Engineer: The target is a bacterial four helix bundle protein, with this sequence: MKGKNMVTTKVETYRDLIVWQKSHELSLELFKSRLSKKEFDTLATKIRDVCTTIPSNIAVGFNKRSKNAKLHYYRTALNSLEELEYLLLLANDLGMLKNYETLMETLESISHMLRRLIRSNSPSS

The starting minibinder is: SKEAERKARIAELDEALSDLAKLVNPSDKGLERKLAAAKEIIRELKALVKAGPPNEKLDMVKIQAENLADVIRIKIRRARQ

Predicted structure:
Amino acid sequence: MKGKNMVTTKVETYRDLIVWQKSHELSLELFKSRLSKKEFDTLATKIRDVCTTIPSNIAVGFNKRSKNAKLHYYRTALNSLEELEYLLLLANDLGMLKNYETLMETLESISHMLRRLIRSNSPSS
Amino acid sequence: SKEAERKARIAELDEALSDLAKLVNPSDKGLERKLAAAKEIIRELKALVKAGPPNEKLDMVKIQAENLADVIRIKIRRARQ
């Protein structure tokens, strides 16, 4: 299903966050992808597990009431994204991916968005 | 000050979106709609700054505008490959 048109951005739930939307889309892409190399099914499972923690932790952090609690979850999402970056590098080196550059561009974009979210909830610095 | 920084960042973002608009292929209606949405968010940001002191709503709207601009940049880059 296509994303909705965004004439104005009203943020009421985590689903309205563009960073969540992009993280969710990444998870869908990786689950639908043929991570083809049967001998590396364990790596494919790990990739799918790790990629879901990103939108999951964004969602949990959004619902927290304190900035410190939000930061914990948003940083956890960023850590998971960094782990996923390595896992995708490994999968690419093993010949499991055909869209590595596009995936890494997407990860970098999500990283930038997460860092903005983290900064906005951090003490002034 | 934080107000001066916010106004400067909004102006930088507005300029960046105007530059991106020059690169959008008119036949790409999805990208045209995203650009229009981003420009609308910029108008909302300017109105919020004029209405009074910045608040948490202002910060979130700014983040969403910045994120949407990044999405547009990536889509333009991929379309030109």

Analyst: All structures and binding changes discussed here are a computer model's predictions, not observations.

Engineer: What happens with alanine in place of Glu66 and leucine in place of Asn67 in the binder?

Analyst: Predicted affinity decreases sharply. In the starting design, both residues sit on helix 3 and engage the target's Arg116, Glu66 by a salt bridge and Asn67 by a hydrogen bond. Asn67 also rests against the target's Ile18 and Met113. Neither replacement can form those polar bonds, which may be why the model cannot place this variant reliably. The starting design remains the parent sequence.

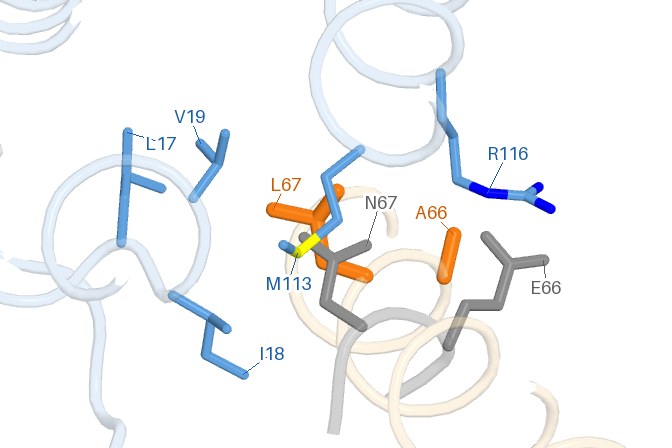
Leucine in place of Asn67 and alanine in place of Glu66 near the target's Ile18, Met113 and Arg116, with old side chains gray, new ones orange and target residues blue. Each close-up shows one of several predicted models, with close polar atoms joined by dashes; some don't hold up in repeat predictions, and the text doesn't count them.

Engineer: What about glutamine in place of Ser18 and leucine in place of Ile74?

Analyst: This variant is far superior by the score. On binder helix 1, Ser18 has no consistent partner, whereas the longer glutamine reaches the target's Lys10. Leu74 lies against the target's Glu105 as isoleucine does, and may suit helix 3 better. The binder's Ala37 and Ile41 lose contact with the target's Val7 and Thr9. Neither substitution can be credited alone, and both enter the parent sequence.

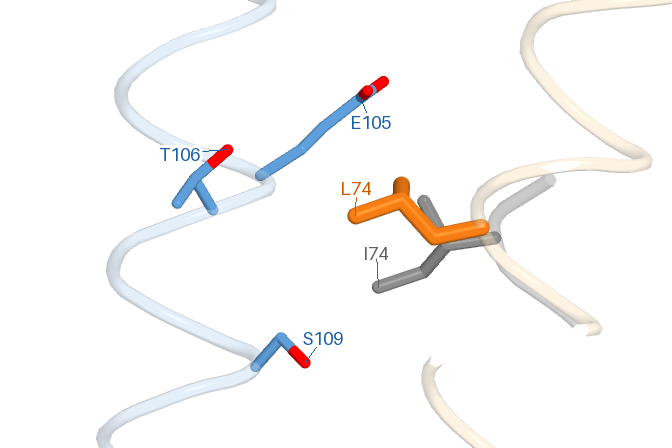
Leucine in place of Ile74, with the target's Glu105, Thr106 and Ser109.

Engineer: And leucine in place of Asp14, with tryptophan in place of Ile63?

Analyst: Predicted affinity decreases greatly. Binder position 14 only grazes the target either way. Ile63 sits against the target's Leu117, while tryptophan spreads across Arg116, Leu117 and Ser120, and the binder docks differently. The large ring may not fit the original arrangement.

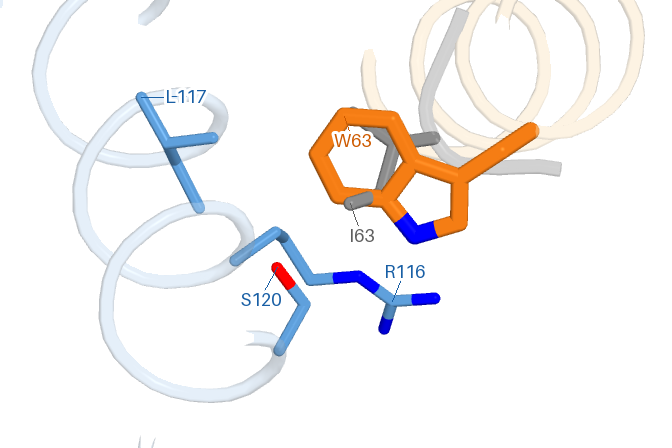
Tryptophan in place of Ile63, with the target's Arg116, Leu117 and Ser120.

Engineer: How does leucine in place of Lys57 fare alongside threonine in place of Glu66?

Analyst: It is much inferior by the score. Binder position 57 has no lasting target contact with either residue. Thr66 still meets the target's Arg116 but forms no salt bridge, the binder shifts, and its Gln18 leaves the target's Lys10. A short side chain branching near the backbone may serve poorly on this helix.

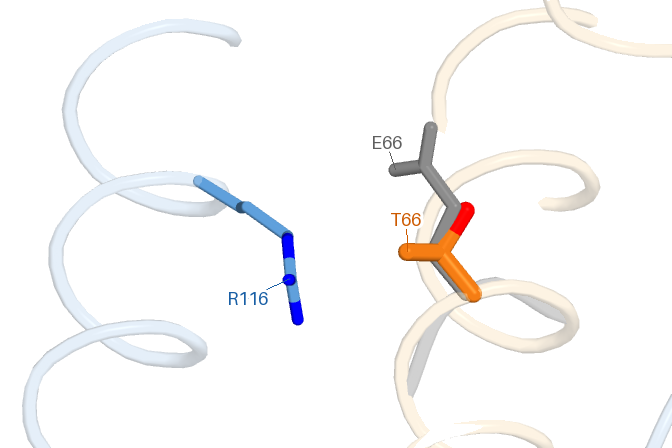
Threonine in place of Glu66, with the target's Arg116.

Engineer: Suppose the binder has glutamate in place of Asp14 and leucine in place of Asn67?

Analyst: There is a large decrease in predicted affinity. Glu14 gains a hydrogen bond to the target's Lys10 backbone, but the binder's Gln18 loses its contact with that lysine. Leu67 nestles against the target's Ile18, Val19, Met113 and Arg116, without asparagine's hydrogen bond to the arginine, and the binder's Arg73 comes close to that like charge. Both Leu67 variants fare badly, suggesting that this position needs a polar group.

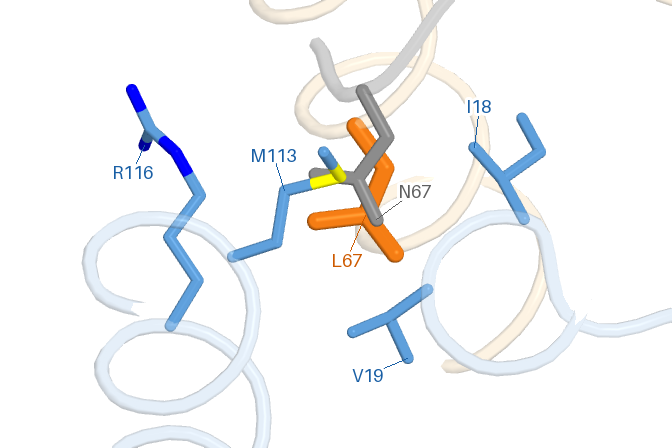
Leucine in place of Asn67, with the target's Ile18, Val19, Met113 and Arg116.

Engineer: What comes of phenylalanine in place of Gln64 and aspartate in place of Arg78?

Analyst: The variant is far inferior by the score, with no dependable docking. In the parent sequence, Gln64 hydrogen bonds to the target backbone at Asp16 and Ile18, which phenylalanine's ring cannot do. Arg78 pairs with the target's Glu105 and bonds to Thr106 and the Thr102 backbone, whereas aspartate would bring negative charge toward that glutamate. Either substitution could be responsible.

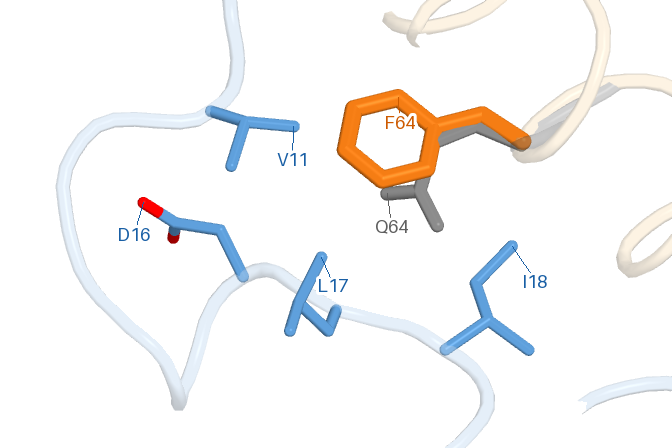
Phenylalanine in place of Gln64, overlaid on the earlier design's pose, with the target's Val11, Asp16, Leu17 and Ile18.

Engineer: How about aspartate in place of Ala11 and glycine in place of Leu58?

Analyst: Predicted affinity decreases steeply. Neither binder position holds a target contact before or after, so direct contacts do not explain it, although the binder's Gln18 loses the target's Lys10. Glycine is flexible and might weaken helix 3, which carries most of the interface.

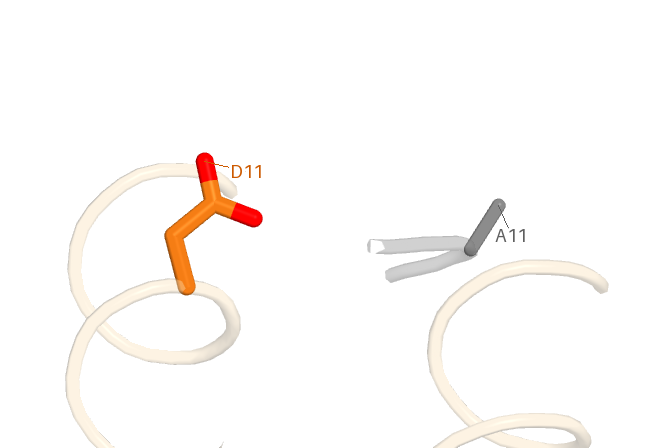
Aspartate in place of Ala11, with the old binder overlaid on the new pose and no target residue near enough to draw.

Engineer: And threonine in place of Glu15, with isoleucine in place of Gln64?

Analyst: By the score this is much inferior, and its placement is uncertain. The binder's Glu15 only brushes the target's Lys10, so Gln64 is the likelier loss. Isoleucine could supply nonpolar contact with the target's Val11 and Ile18, but its side chain cannot bond to their loop's backbone or the neighboring helix.

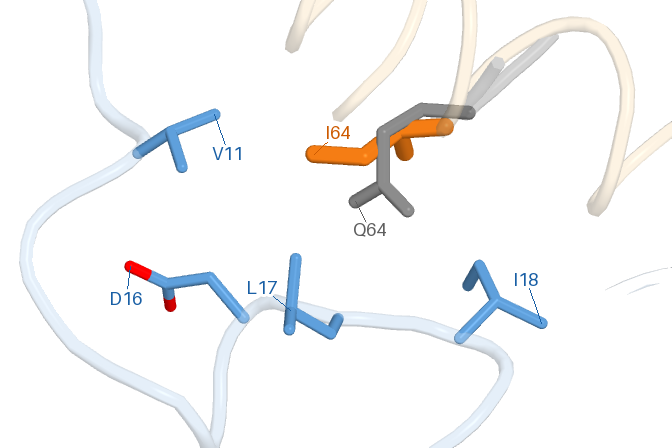
Isoleucine in place of Gln64, with the target's Val11, Asp16, Leu17 and Ile18.

Engineer: What about aspartate in place of Ala11 and alanine in place of Pro26?

Analyst: Predicted affinity increases, and both substitutions join the parent sequence. Neither position has a regular target partner, old or new, but the binder's Val71 gains contact with the target's Val7. Removing proline may let the end of helix 1 settle differently, though the contacts establish no cause. Since Asp11 is tolerated here, Gly58 becomes the likelier culprit in the earlier pairing.

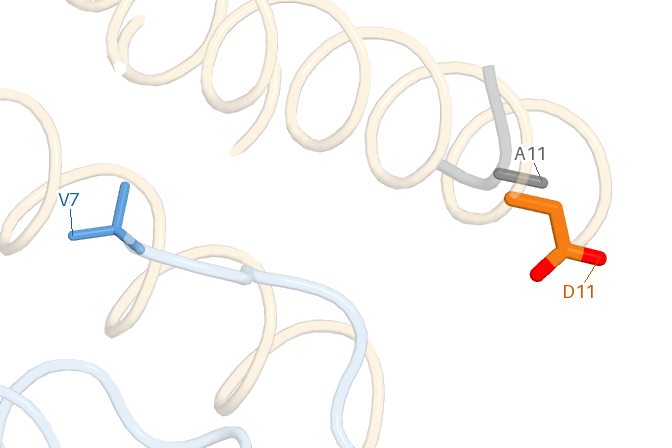
Aspartate in place of Ala11, with the target's Val7.

Engineer: What follows from serine in place of Ala21 and glutamate in place of Leu68?

Analyst: The result is far inferior by the score, and no reliable complex emerges. The binder's Ala21 and Leu68 lightly touch the target's Val7 and Thr9, with Leu68 also near Ile18. Polar groups, particularly a charged one, probably suit this largely nonpolar space poorly.

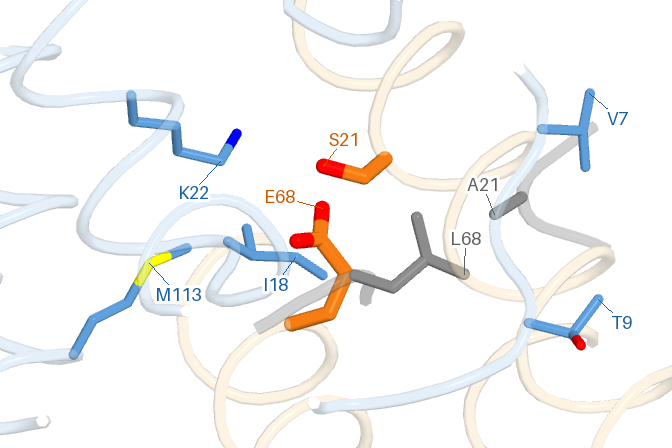
Glutamate in place of Leu68 and serine in place of Ala21, with the target's Val7, Thr9 and Ile18.

Engineer: And glutamate in place of Asp59, with methionine in place of Glu66?

Analyst: Predicted affinity is essentially unchanged, so the parent sequence stays. Binder position 59 skims the target's Ser120 either way. Met66 lies along the target's Arg116 without a salt bridge, and the binder's Ile63 loses the target's Leu117. The salt bridge thus seems dispensable, perhaps because a long, flexible side chain can still cover the arginine.

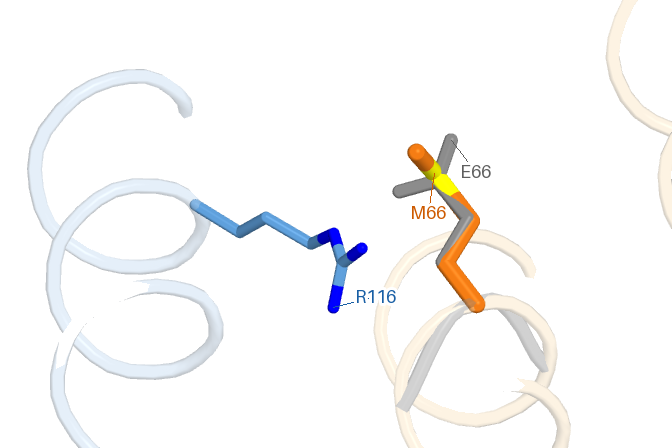
Methionine in place of Glu66, with the target's Arg116.

Engineer: What does leucine in place of Asp14 do together with arginine in place of Glu66?

Analyst: It is inferior by the score. Leu14 makes fuller contact with the target's Thr9 and Lys10, but the binder's Gln18, Asn25 and Ile63 each lose an interaction. Arg66 still lies against the target's Arg116, now bringing positive charge near both it and Arg119. Repulsion plausibly contributes.

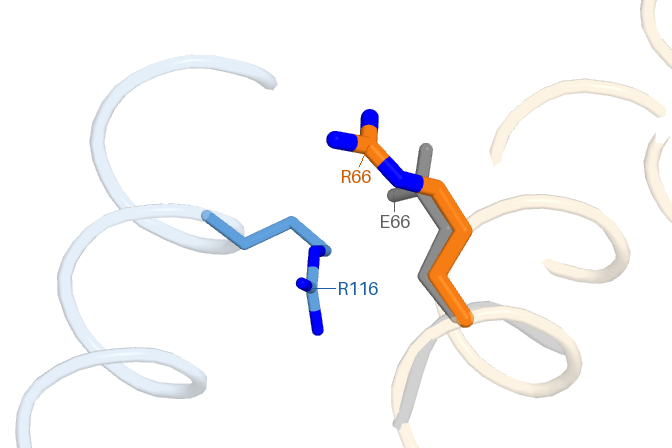
Arginine in place of Glu66, with the target's Arg116.

Engineer: How about phenylalanine in place of Leu74 and glutamate in place of Arg77?

Analyst: Predicted affinity decreases. Phe74 keeps leucine's contact with the target's Glu105, but Glu77 gives up arginine's salt bridge to it and finds no other partner. The binder's Arg78 also loses its bonds to the target's Glu105 and Thr102. That acidic spot appears to prefer positive neighbors, though the ring may interfere too.

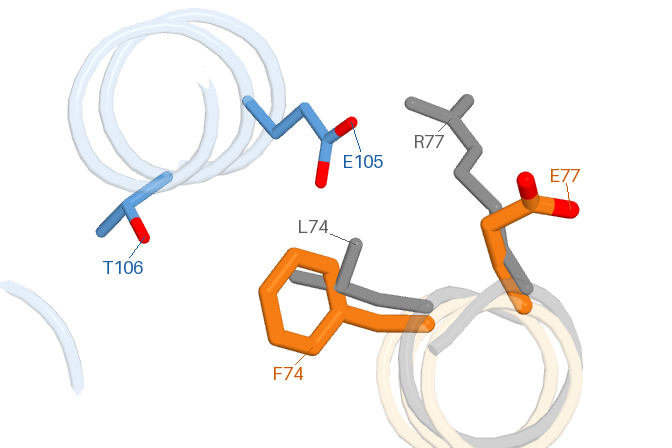
Phenylalanine in place of Leu74 and glutamate in place of Arg77, with the target's Glu105 and Thr106.

Engineer: And valine in place of Glu66, with phenylalanine in place of Leu74?

Analyst: That pairing is greatly inferior by the score. Val66 touches the target's Arg116 without a salt bridge and, like threonine, is short and branched. Phe74 stays against the target's Glu105, while the binder's Arg78 loses hydrogen bonds to the target's Thr102 and Thr106. Arg78 is disturbed in both Phe74 variants, hinting at crowding.

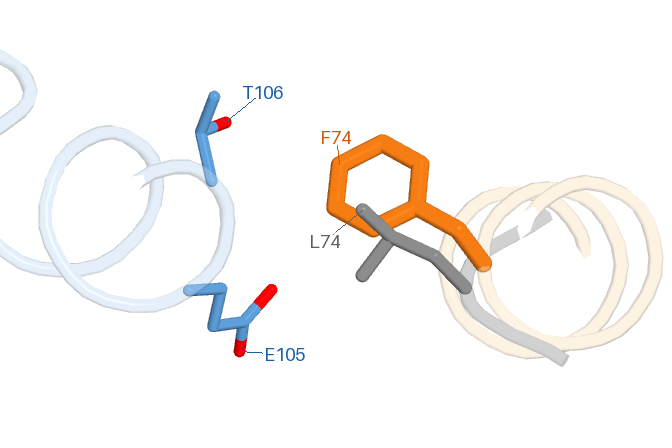
Phenylalanine in place of Leu74, with the target's Glu105 and Thr106.

Engineer: What happens with asparagine in place of Gln64 and isoleucine in place of Val71?

Analyst: Predicted affinity decreases substantially. Asn64 keeps the hydrogen bonds to the target backbone at Asp16 and Ile18, but loses the one Gln64 now makes to Thr9, probably for lack of reach. Ile71 stays on the target's Lys22 and trades Val7 for Met113. The binder shifts, gaining contacts through Asp14 and Glu56 while its Leu17, Gln18 and Asn25 lose contacts with the target's loop.

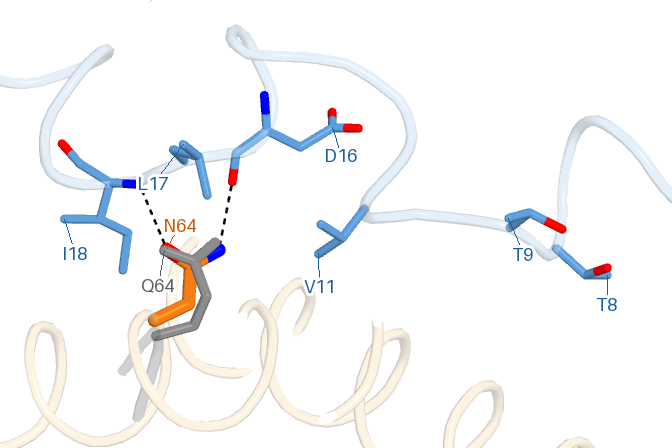
Asparagine in place of Gln64, with the target's Thr9, Val11, Asp16 and Ile18.

Engineer: What about arginine in place of Gln64 and glutamine in place of Arg77?

Analyst: The score marks it as far inferior. Arg64 touches the target's Thr9 and Val11 but makes none of glutamine's backbone hydrogen bonds. Gln77 bonds to the target's Ser109, abandoning the salt bridge with Glu105. The binder moves, and new contacts through its Asp59 and Asn67 apparently fail to compensate.

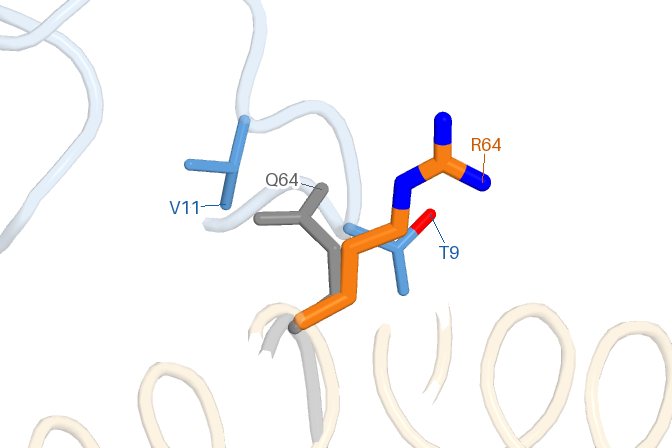
Arginine in place of Gln64, with the old binder overlaid on the new pose and the target's Thr9 and Val11.

Engineer: And threonine in place of Leu68, with asparagine in place of Arg77?

Analyst: Predicted affinity decreases markedly. The smaller Thr68 grazes only the target's Ile18, no longer reaching Val7 or Thr9, and Asn77 loses Glu105. The binder's Gln18 and Val71 also lose their contacts with the loop, so Leu68 may help support that region.

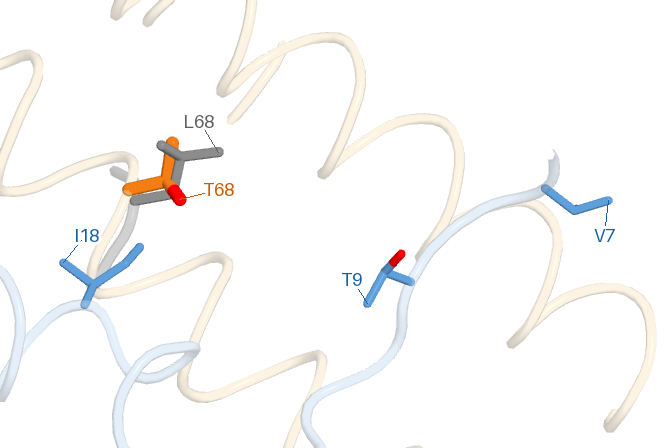
Threonine in place of Leu68, with the target's Val7, Thr9 and Ile18.

Engineer: Which design comes out best overall?

Analyst: The parent sequence carrying Asp11, Gln18, Ala26 and Leu74. It is far superior to the start by the score, with a confidently predicted interface.

Its sequence is: SKEAERKARIDELDEALQDLAKLVNASDKGLERKLAAAKEIIRELKALVKAGPPNEKLDMVKIQAENLADVIRLKIRRARQ

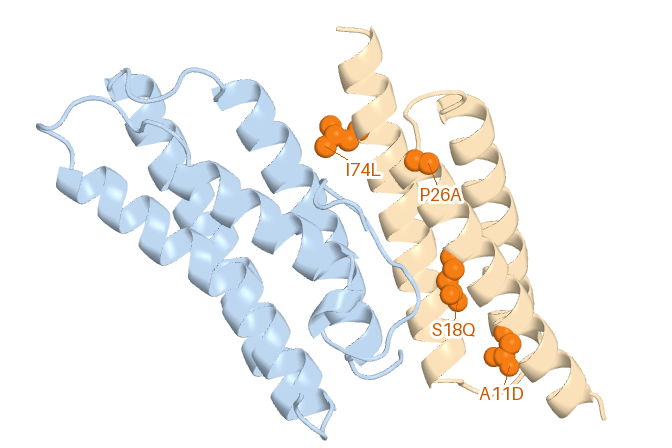
The whole final complex, with the target pale blue, the binder pale orange and side chains that differ from the start as orange spheres.

Engineer: What does this target want from a binder?

Analyst: The predictions favor a helix with well-placed polar groups among modest nonpolar side chains, though paired substitutions leave individual contributions uncertain. Binder position 64 appears to need glutamine's length and amide to reach the target backbone at Thr9, Asp16 and Ile18. Asn67 and Asp70 engage the target's Arg116, with a long glutamate or methionine alongside at 66. Arginines at 77 and 78 complement the target's Glu105, beside leucine at 74.

The binder's Met60, Ile63, Leu68 and Val71 supply nonpolar contact, while its Leu17, Gln18 and Asn25 hold the target's loop from Met6 to Lys10. The predictions disfavor aromatic bulk at 63, 64 and 74, short or positive side chains at 66, leucine at 67, polar residues at 68, glycine within helix 3, and loss of the positive charges facing Glu105.